Biochemist: The target is a PTS EIIB type-3 domain-containing protein from Facklamia: MSKKMILLACGTGMSTTMLVNKIKKIVQDQELNYDFHACSMDEANAIMDQEKVDVLLLGPQVAYMENSISKARAPQGINVGVINKDDYGLANGKNVLTYAETLL

The starting binder is this nanobody, numbered sequentially: QVQLQESGGGLVQAGGSLRLSCAASGRTFSNFVMGWFRQAPGTEREFVAAIRWSDGSTYYADSVKGRFTISIDKAKNTVYLQMNSLKPEDTAVYYCAAIDLLSEEPDNHYWGQGTQVTVSS

The two are predicted to dock like this:
């Protein structure tokens, strides 16, 4: 059973650290078969160039890139979504993970 | 085989309310995310709301947050979308979706046939 790979790209902000830690804990506690990585947009591009990625989530600070990234990455089968401001800012890990799962 | 049947669509005046239902059958849904998507003529299908079957976690598109509520009745295998304070821009065909989180298959999304919602001004 292959793991699903979910990336979260953020431009800046400490909210990302809280959100990422909450999501990783859910993945661990529920024994979900996901690789979940948060990174810069440059790191996300490097990963998407080299590895199979199923979902790319964009934080609010890089949301403006959604259309260009979706078009560029569609041939690879990568689904792209933007995290809403409230769930990102409040680090609602369960909500963000649920959104990512609709994109798998 | 997953089957999804929507109901509850119709014509409603702006400011009104509708409740959509999606009866799901054919499997146990414990490892699914259930959702609603919509599509107006000439547009791409857009995400509306989702609920994780196992723990009830929800997620809403910004355009509907605060107005729409997704819920499930596990005993009836039914997903609901309560739509309040409806606006003309909510006019679309609404599709129920089921996403199998354990599937390795490319077609891990299952769709209903859709129900029309029309909001008049």
């Amino acid at each position: 059973m292959s793991k699903k790979m979910i990336l979260l790209a953020c431009g800046t902000g400490m909210s990302t650290t809280m959100l990422v830690n909450k999501i990783k804990k859910i993945v661990q506690d529920q024994e979900l078969n996901y690789d979940f990585h948060a990174c810069s947009m440059d790191e996300a591009n490097a990963i998407m160039d080299q590895e199979k990625v199923d979902v790319l989530l964009l934080g609010p600070q890089v949301a403006y890139m959604e259309n260009s990234i979706s078009k560029a990455r569609a041939p690879q089968g990568i689904n792209v979504g933007v995290i809403n401001k409230d769930d990102y800012g409040l680090a609602n890990g369960k909500n963000v993970l649920t959104y990512a799962e609709t994109l798998l | 085989q997953v089957q999804l049947q929507e109901s509850g669509g119709g014509l409603v005046q702006a400011g009104g309310s509708l409740r959509l239902s999606c009866a799901a059958s054919g499997r146990t849904f414990s490892n699914f995310v259930m959702g609603w998507f919509r599509q107006a003529p000439g547009t791409e299908r857009e995400f509306v709301a989702a609920i994780r079957w196992s723990d009830g976690s929800t997620y809403y598109a910004d355009s509907v947050k605060g107005r729409f509520t997704i819920s499930i009745d596990k005993a009836k295998n039914t997903v609901y979308l309560q739509m309040n304070s409806l606006k003309p821009e909510d006019t679309a065909v609404y599709y129920c979706a089921a996403i199998d989180l354990l599937s390795e298959e490319p077609d891990n999304h299952y769709w209903g046939q859709g129900t029309q919602v029309t909001v008049s001004s």

Structural biologist: Every structure and binding effect here is computed rather than measured.

Biochemist: The first trial changes the binder's valine 33 to glutamine and leucine 101 to isoleucine. Both old residues rest against the target's Glu101. How would binding shift?

Structural biologist: It is predicted to weaken, and no reliable pose emerges. Added polarity at 33 or altered branching at 101 may spoil the fit, but the two can't be separated.

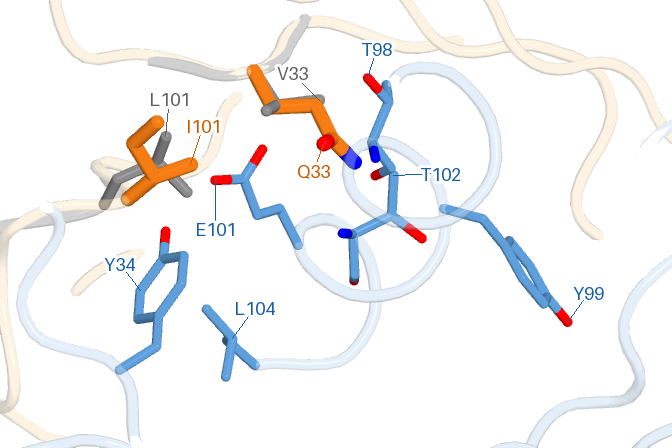
Valine 33 to glutamine and leucine 101 to isoleucine, overlaid on the parent's pose near target Glu101 and Thr102, with old side chains gray, new ones orange and target residues blue. The close-ups each come from a single predicted structure, whose polar contacts are dashed; only those that persist from model to model count as bonds in the text.

Biochemist: The binder's Glu105, in CDR3, has no steady target contact. What does glutamate 105 to arginine do to affinity?

Structural biologist: It raises predicted affinity, so this becomes the parent. Arg105 makes no steady contact either. The binder's Tyr59 gains packing on target Thr98, while its His109 loses a hydrogen bond to the target's Thr102 backbone. These contacts don't explain the gain.

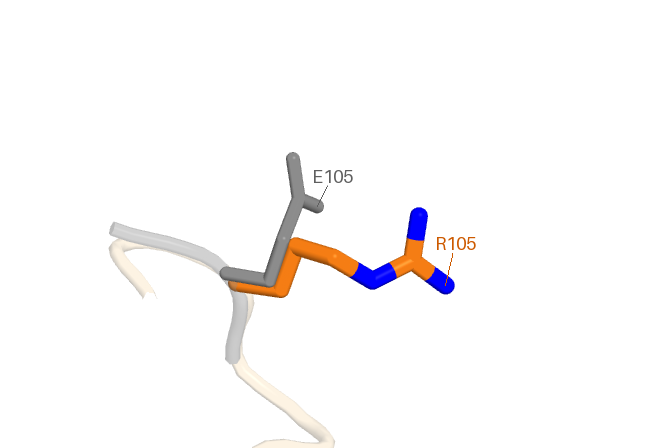
Glutamate 105 to arginine, with no target residue near enough to draw.

Biochemist: Next door, the binder's Glu104 lies against target Met1 and hydrogen-bonds to Ser2. How would you classify glutamate 104 to lysine?

Structural biologist: As strongly affinity-reducing in the prediction, with no dependable pose. Lysine cannot accept hydrogen bonds as a carboxylate does, and the target's lysine-rich N-terminus may repel it.

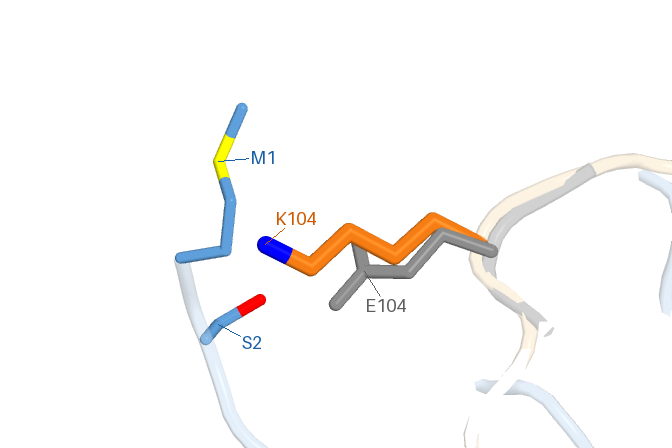
Glutamate 104 to lysine, beside target Met1 and Ser2.

Biochemist: The binder's Asp55, in CDR2, grazes target Gln30 and Lys94, and its Asn108, in CDR3, grazes target Leu104. Is aspartate 55 to asparagine with asparagine 108 to threonine favourable?

Structural biologist: No, it is predicted to be very unfavourable, and the placement becomes uncertain. Removing a negative charge near Lys94 might matter, but so might the branched threonine.

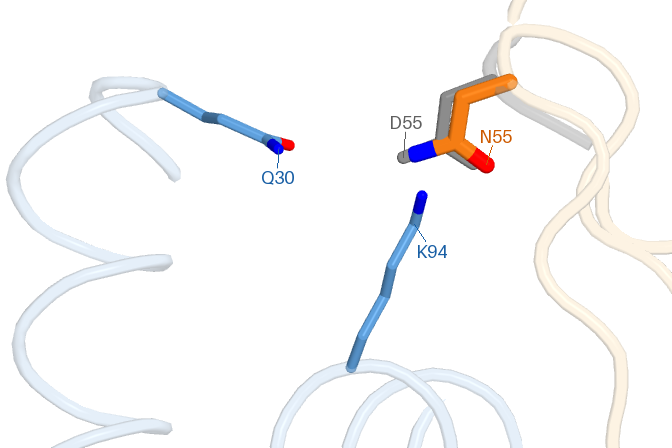
Aspartate 55 to asparagine, near target Gln30 and Lys94.

Biochemist: Take asparagine 108 to glutamine alone, at that light contact with target Leu104. A stronger or weaker candidate?

Structural biologist: Weaker, by the prediction. The longer amide only brushes target Lys4 and Leu104, and the binder's Tyr59 loses its packing on Thr98. The extra reach seems to buy nothing.

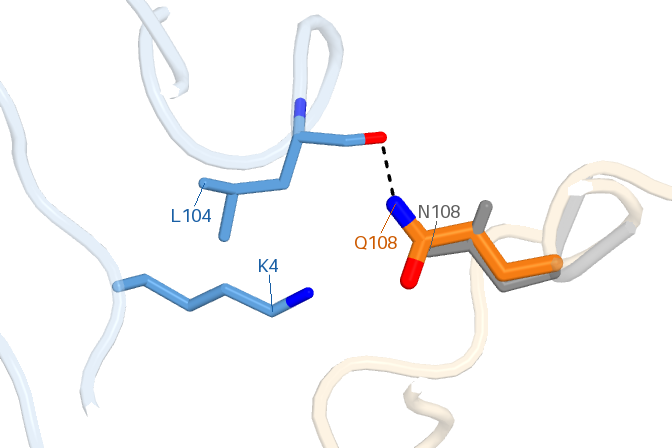
Asparagine 108 to glutamine, near target Lys4 and Leu104.

Biochemist: The binder's Tyr59, in CDR2, hydrogen-bonds to target Asn84, including its backbone, and packs against Asn84, Asp87, Asn95, Thr98 and Tyr99. Does tyrosine 59 to leucine hurt?

Structural biologist: Yes, predicted binding suffers badly, and there is no convincing pose. Leucine has neither the broad ring nor the hydroxyl, and this largely polar patch probably uses both.

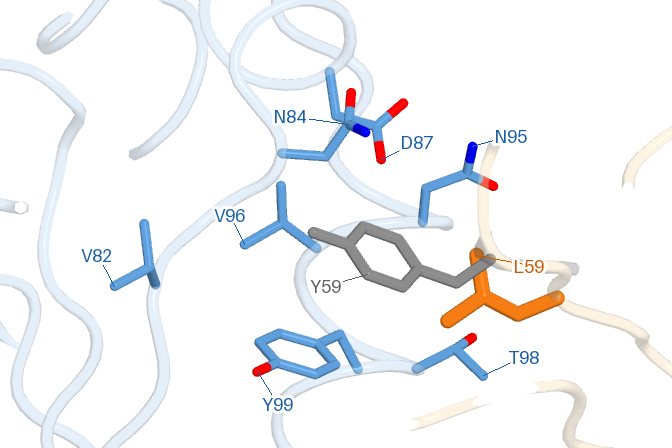
Tyrosine 59 to leucine, among target Asn84, Asp87, Asn95, Thr98 and Tyr99.

Biochemist: Back to the binder's Asn108, at the edge of target Leu104. How would binding shift with asparagine 108 to tyrosine?

Structural biologist: It is expected to weaken sharply, with no trustworthy pose. Glutamine also does worse, so this spot may have little tolerance for larger side chains.

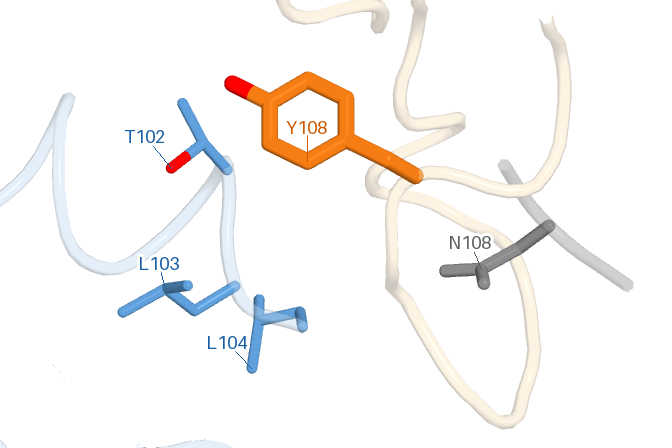
Asparagine 108 to tyrosine, overlaid on the parent's pose near target Thr102, Leu103 and Leu104.

Biochemist: In CDR3, the binder's Leu101 rests on target Glu101, and its His109 skims target Thr102 and Leu104. What do leucine 101 to proline and histidine 109 to arginine do to affinity?

Structural biologist: They raise it in the prediction, giving a new parent. Pro101 packs on target Glu101 and Leu104, and Arg109 hydrogen-bonds to the backbone of target residues 102 to 104. The binder's Arg52, Leu102 and Ser103 gain contacts with target Thr98, Tyr34 and Lys4 respectively, though its Lys65 loses a salt bridge to Asp87. Arginine suits the free carbonyls at a helix end, and proline may stiffen the loop, but neither can take sole credit.

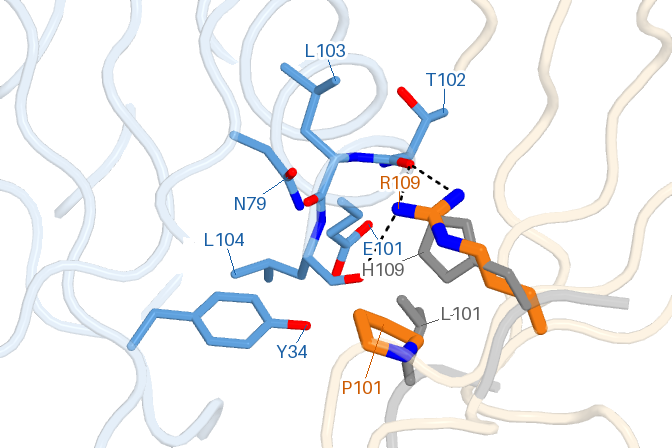
Leucine 101 to proline and histidine 109 to arginine, near target Tyr34 and residues Glu101 to Leu104.

Biochemist: So the binder's Pro101 sits on target Glu101 and Leu104, and its Leu102 on Tyr34. How would you classify proline 101 to leucine with leucine 102 to phenylalanine?

Structural biologist: As heavily affinity-reducing, by computation. Leu101 keeps only target Glu101, and Phe102 lies on Met1 and Leu32 instead of Tyr34. The binder also loses packing on target Thr98 and its hydrogen bond to Lys4. The bulkier pair may seat the loop differently.

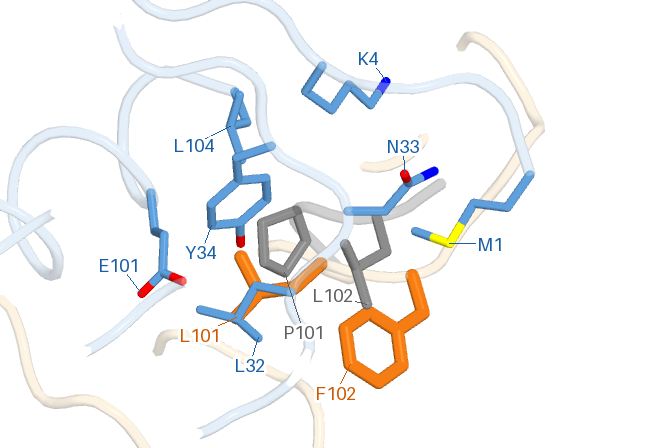
Proline 101 to leucine and leucine 102 to phenylalanine, near target Met1, Leu32, Tyr34 and Glu101.

Biochemist: The binder's Ala50, in CDR2, just reaches target Thr98 and Thr102. Is alanine 50 to glutamine favourable?

Structural biologist: No, the prediction is far worse and gives no clear pose. That light contact probably reflects a small side chain in a tight space, where glutamine would crowd the target's helix.

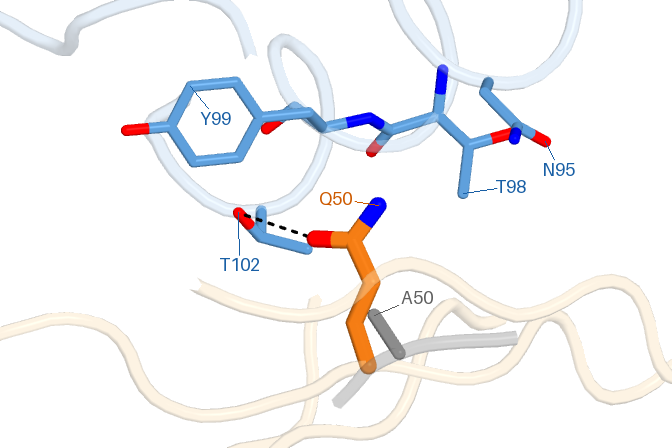
Alanine 50 to glutamine, facing target Thr98, Tyr99 and Thr102.

Biochemist: The binder's Ser57 touches target Lys94, and its Tyr59 still bonds to Asn84 amid its packing partners. Would serine 57 to proline with tyrosine 59 to phenylalanine be stronger or weaker?

Structural biologist: Much weaker, as modelled, with no settled pose. Phenylalanine keeps the ring but lacks the hydroxyl for bonding to Asn84. Proline could also distort CDR2, so this doesn't isolate the hydroxyl.

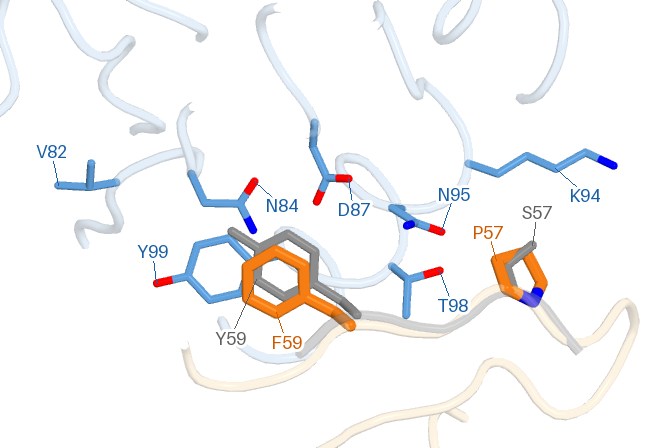
Serine 57 to proline and tyrosine 59 to phenylalanine, near target Asn84, Lys94 and Tyr99.

Biochemist: Now proline 101 to leucine with arginine 109 to aspartate. The proline packs on target Glu101 and Leu104, and the arginine bonds to the target's C-terminal backbone. Does the pair hurt?

Structural biologist: Yes, severely in the prediction, and no reliable pose remains. Aspartate cannot donate hydrogen bonds to carbonyls and would likely be repelled by the helix's negative end. Losing the proline may contribute too.

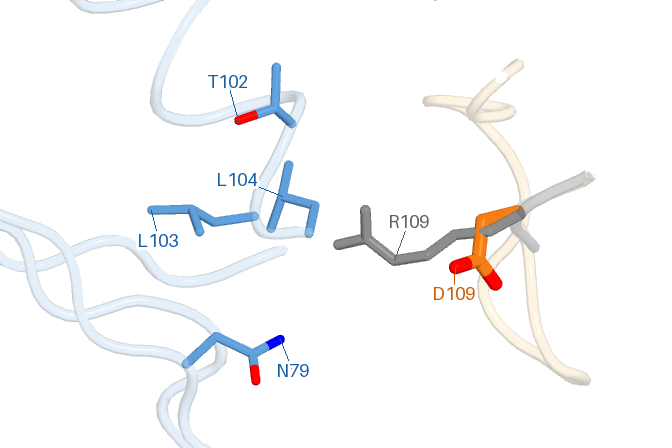
Arginine 109 to aspartate, overlaid on the parent's pose near target Thr102, Leu103 and Leu104.

Biochemist: The binder's Thr58 lightly touches target Asn95 and Thr98, beside Tyr59 and its bonds to Asn84. How would binding shift with threonine 58 to glycine and tyrosine 59 to lysine?

Structural biologist: It is predicted to fall steeply, leaving the pose unresolved. Even with target Asp87 nearby, a flexible lysine probably can't replace the ring, and glycine may loosen the backbone.

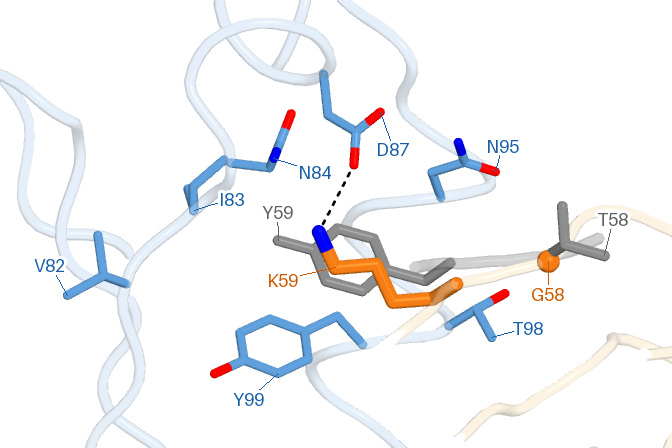
Threonine 58 to glycine and tyrosine 59 to lysine, near target Asn84, Asp87, Asn95 and Thr98.

Biochemist: The binder's Pro101 touches target Glu101 and Leu104, and its Ser103 backbone bonds to Lys4. What do proline 101 to arginine and serine 103 to glutamate do to affinity?

Structural biologist: They lower predicted affinity a great deal. Both residues keep those contacts, and Arg101 even adds a salt bridge to target Glu101. But the binder's Arg52 loses target Gln30 and Thr98, and its Leu102 loses Tyr34. The new charge pair apparently can't offset a poorer fit elsewhere.

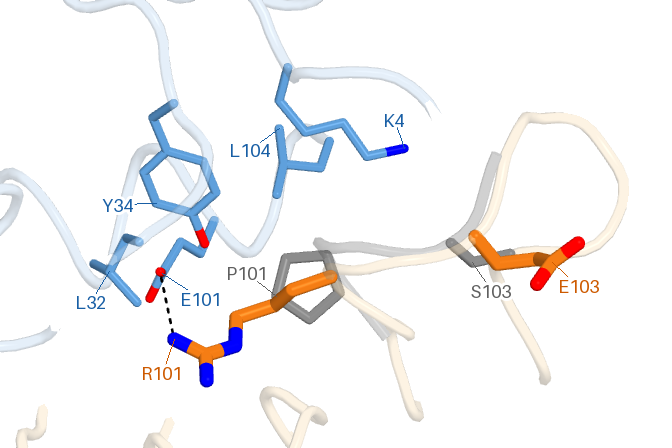
Proline 101 to arginine and serine 103 to glutamate, near target Lys4, Glu101 and Leu104.

Biochemist: The binder's Ser54, in CDR2, has no steady contact, while its Arg109 bonds to the backbone of target residues 102 to 104. How would you classify serine 54 to asparagine with arginine 109 to lysine?

Structural biologist: As about neutral in the prediction, so the parent stays. Asn54 brushes target Gln30, and Lys109 bonds only to the backbone of target Leu104. Positive charge at 109 may matter more than the exact bonding pattern.

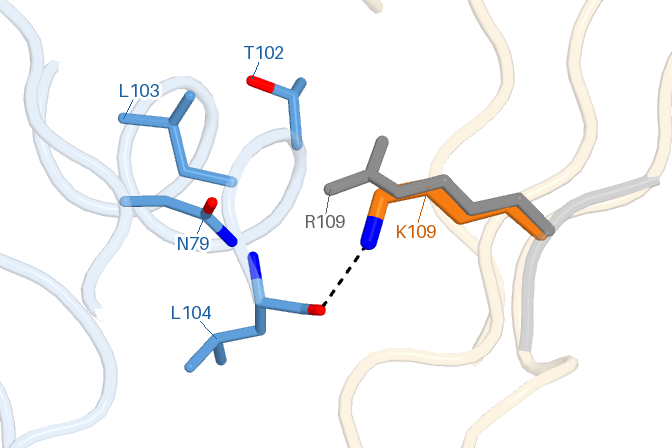
Arginine 109 to lysine, near target Thr102, Leu103 and Leu104.

Biochemist: In CDR3, the binder's Ile99 packs on target Thr102, and its Leu102 on Tyr34. Is isoleucine 99 to asparagine with leucine 102 to phenylalanine favourable?

Structural biologist: No, it is computed to be much worse. Asn99 bonds to the backbone of target Glu101 and Leu104, and Phe102 packs on Leu32 and Tyr34. The binder's Val33 gains target Thr102, while its Asp55 loses a bond to Gln30. Burying an amide in place of isoleucine may be costly, though phenylalanine at 102 now appears in two poor variants.

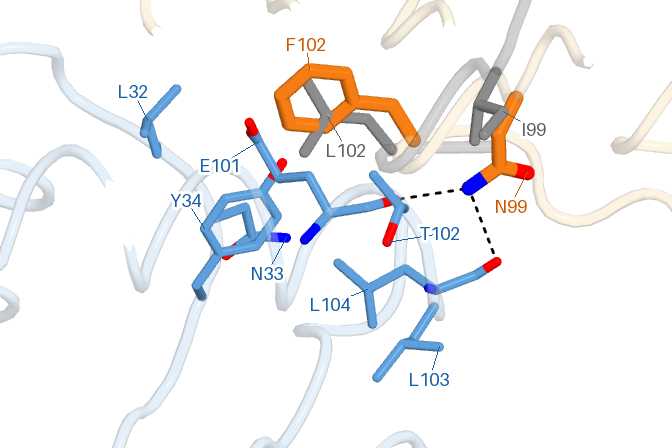
Isoleucine 99 to asparagine and leucine 102 to phenylalanine, near target Leu32, Tyr34, Glu101 and Leu104.

Biochemist: The binder's Leu102 rests on target Tyr34, and its Glu104 touches Met1 and bonds to the Ser2 backbone. Would leucine 102 to asparagine with glutamate 104 to aspartate be stronger or weaker?

Structural biologist: Stronger, the prediction says, and both edits are kept. Asn102 packs on target Met1, while Asp104 bonds to Ser2 and forms a salt bridge with Lys4. The binder's Pro101 trades target Leu104 for Tyr34, its Lys65 regains Asp87, and its Arg105 reaches the backbone of target Asp54. Its Tyr59 loses Thr98, and its Arg109 loses target Leu103. The shorter acid may place its charge better, though neither edit is isolated.

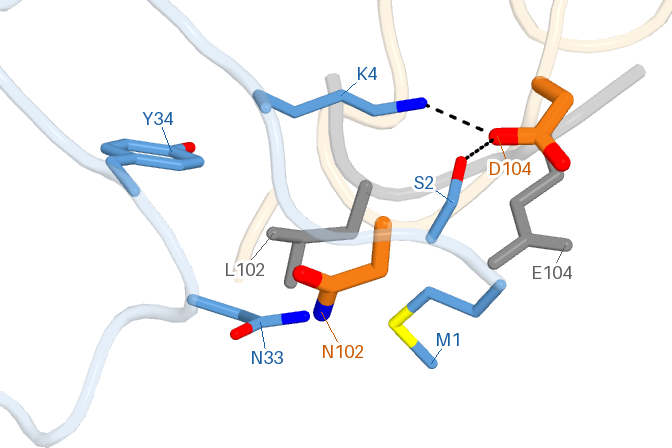
Leucine 102 to asparagine and glutamate 104 to aspartate, near target Met1, Ser2, Lys4 and Tyr34.

Biochemist: Which design is best overall?

Structural biologist: That one, with Pro101, Asn102, Asp104, Arg105 and Arg109, all in CDR3. It is predicted to bind far better than the start, with a confidently modelled interface: QVQLQESGGGLVQAGGSLRLSCAASGRTFSNFVMGWFRQAPGTEREFVAAIRWSDGSTYYADSVKGRFTISIDKAKNTVYLQMNSLKPEDTAVYYCAAIDPNSDRPDNRYWGQGTQVTVSS

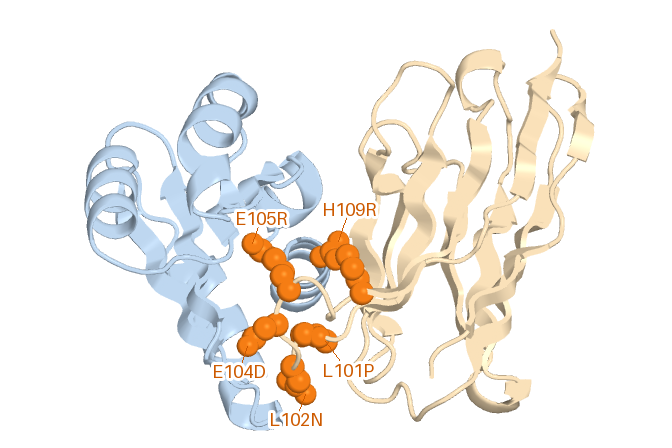
The final complex, with the target pale blue, the binder pale orange and the side chains that differ from the start as orange spheres.

Biochemist: What does this target want from a binder?

Structural biologist: The predictions favour tyrosine at binder position 59, bonding to target Asn84 and packing on Asn95 and Tyr99, with a small residue at 50. Along the target's last helix they retain nonpolar Val33, Phe47 and Ile99, while Arg52 pairs with target Glu101 and Lys65 with target Asp86 and Asp87. Of these supporting residues, Val33 and Ile99 change only in paired edits, and the rest are untested.

In CDR3 they favour an acid at 104, facing target Ser2 and Lys4, and positive side chains at 105 and 109. In the final model, both arginines bond to the target's C-terminal backbone. Proline at 101 and asparagine at 102 are favoured too, on evidence from paired edits.

They argue against replacing Tyr59, enlarging Ala50 or Asn108, and putting lysine at 104. Less certainly, they disfavour aspartate at 109, phenylalanine at 102, and giving up Pro101, even for a new salt bridge.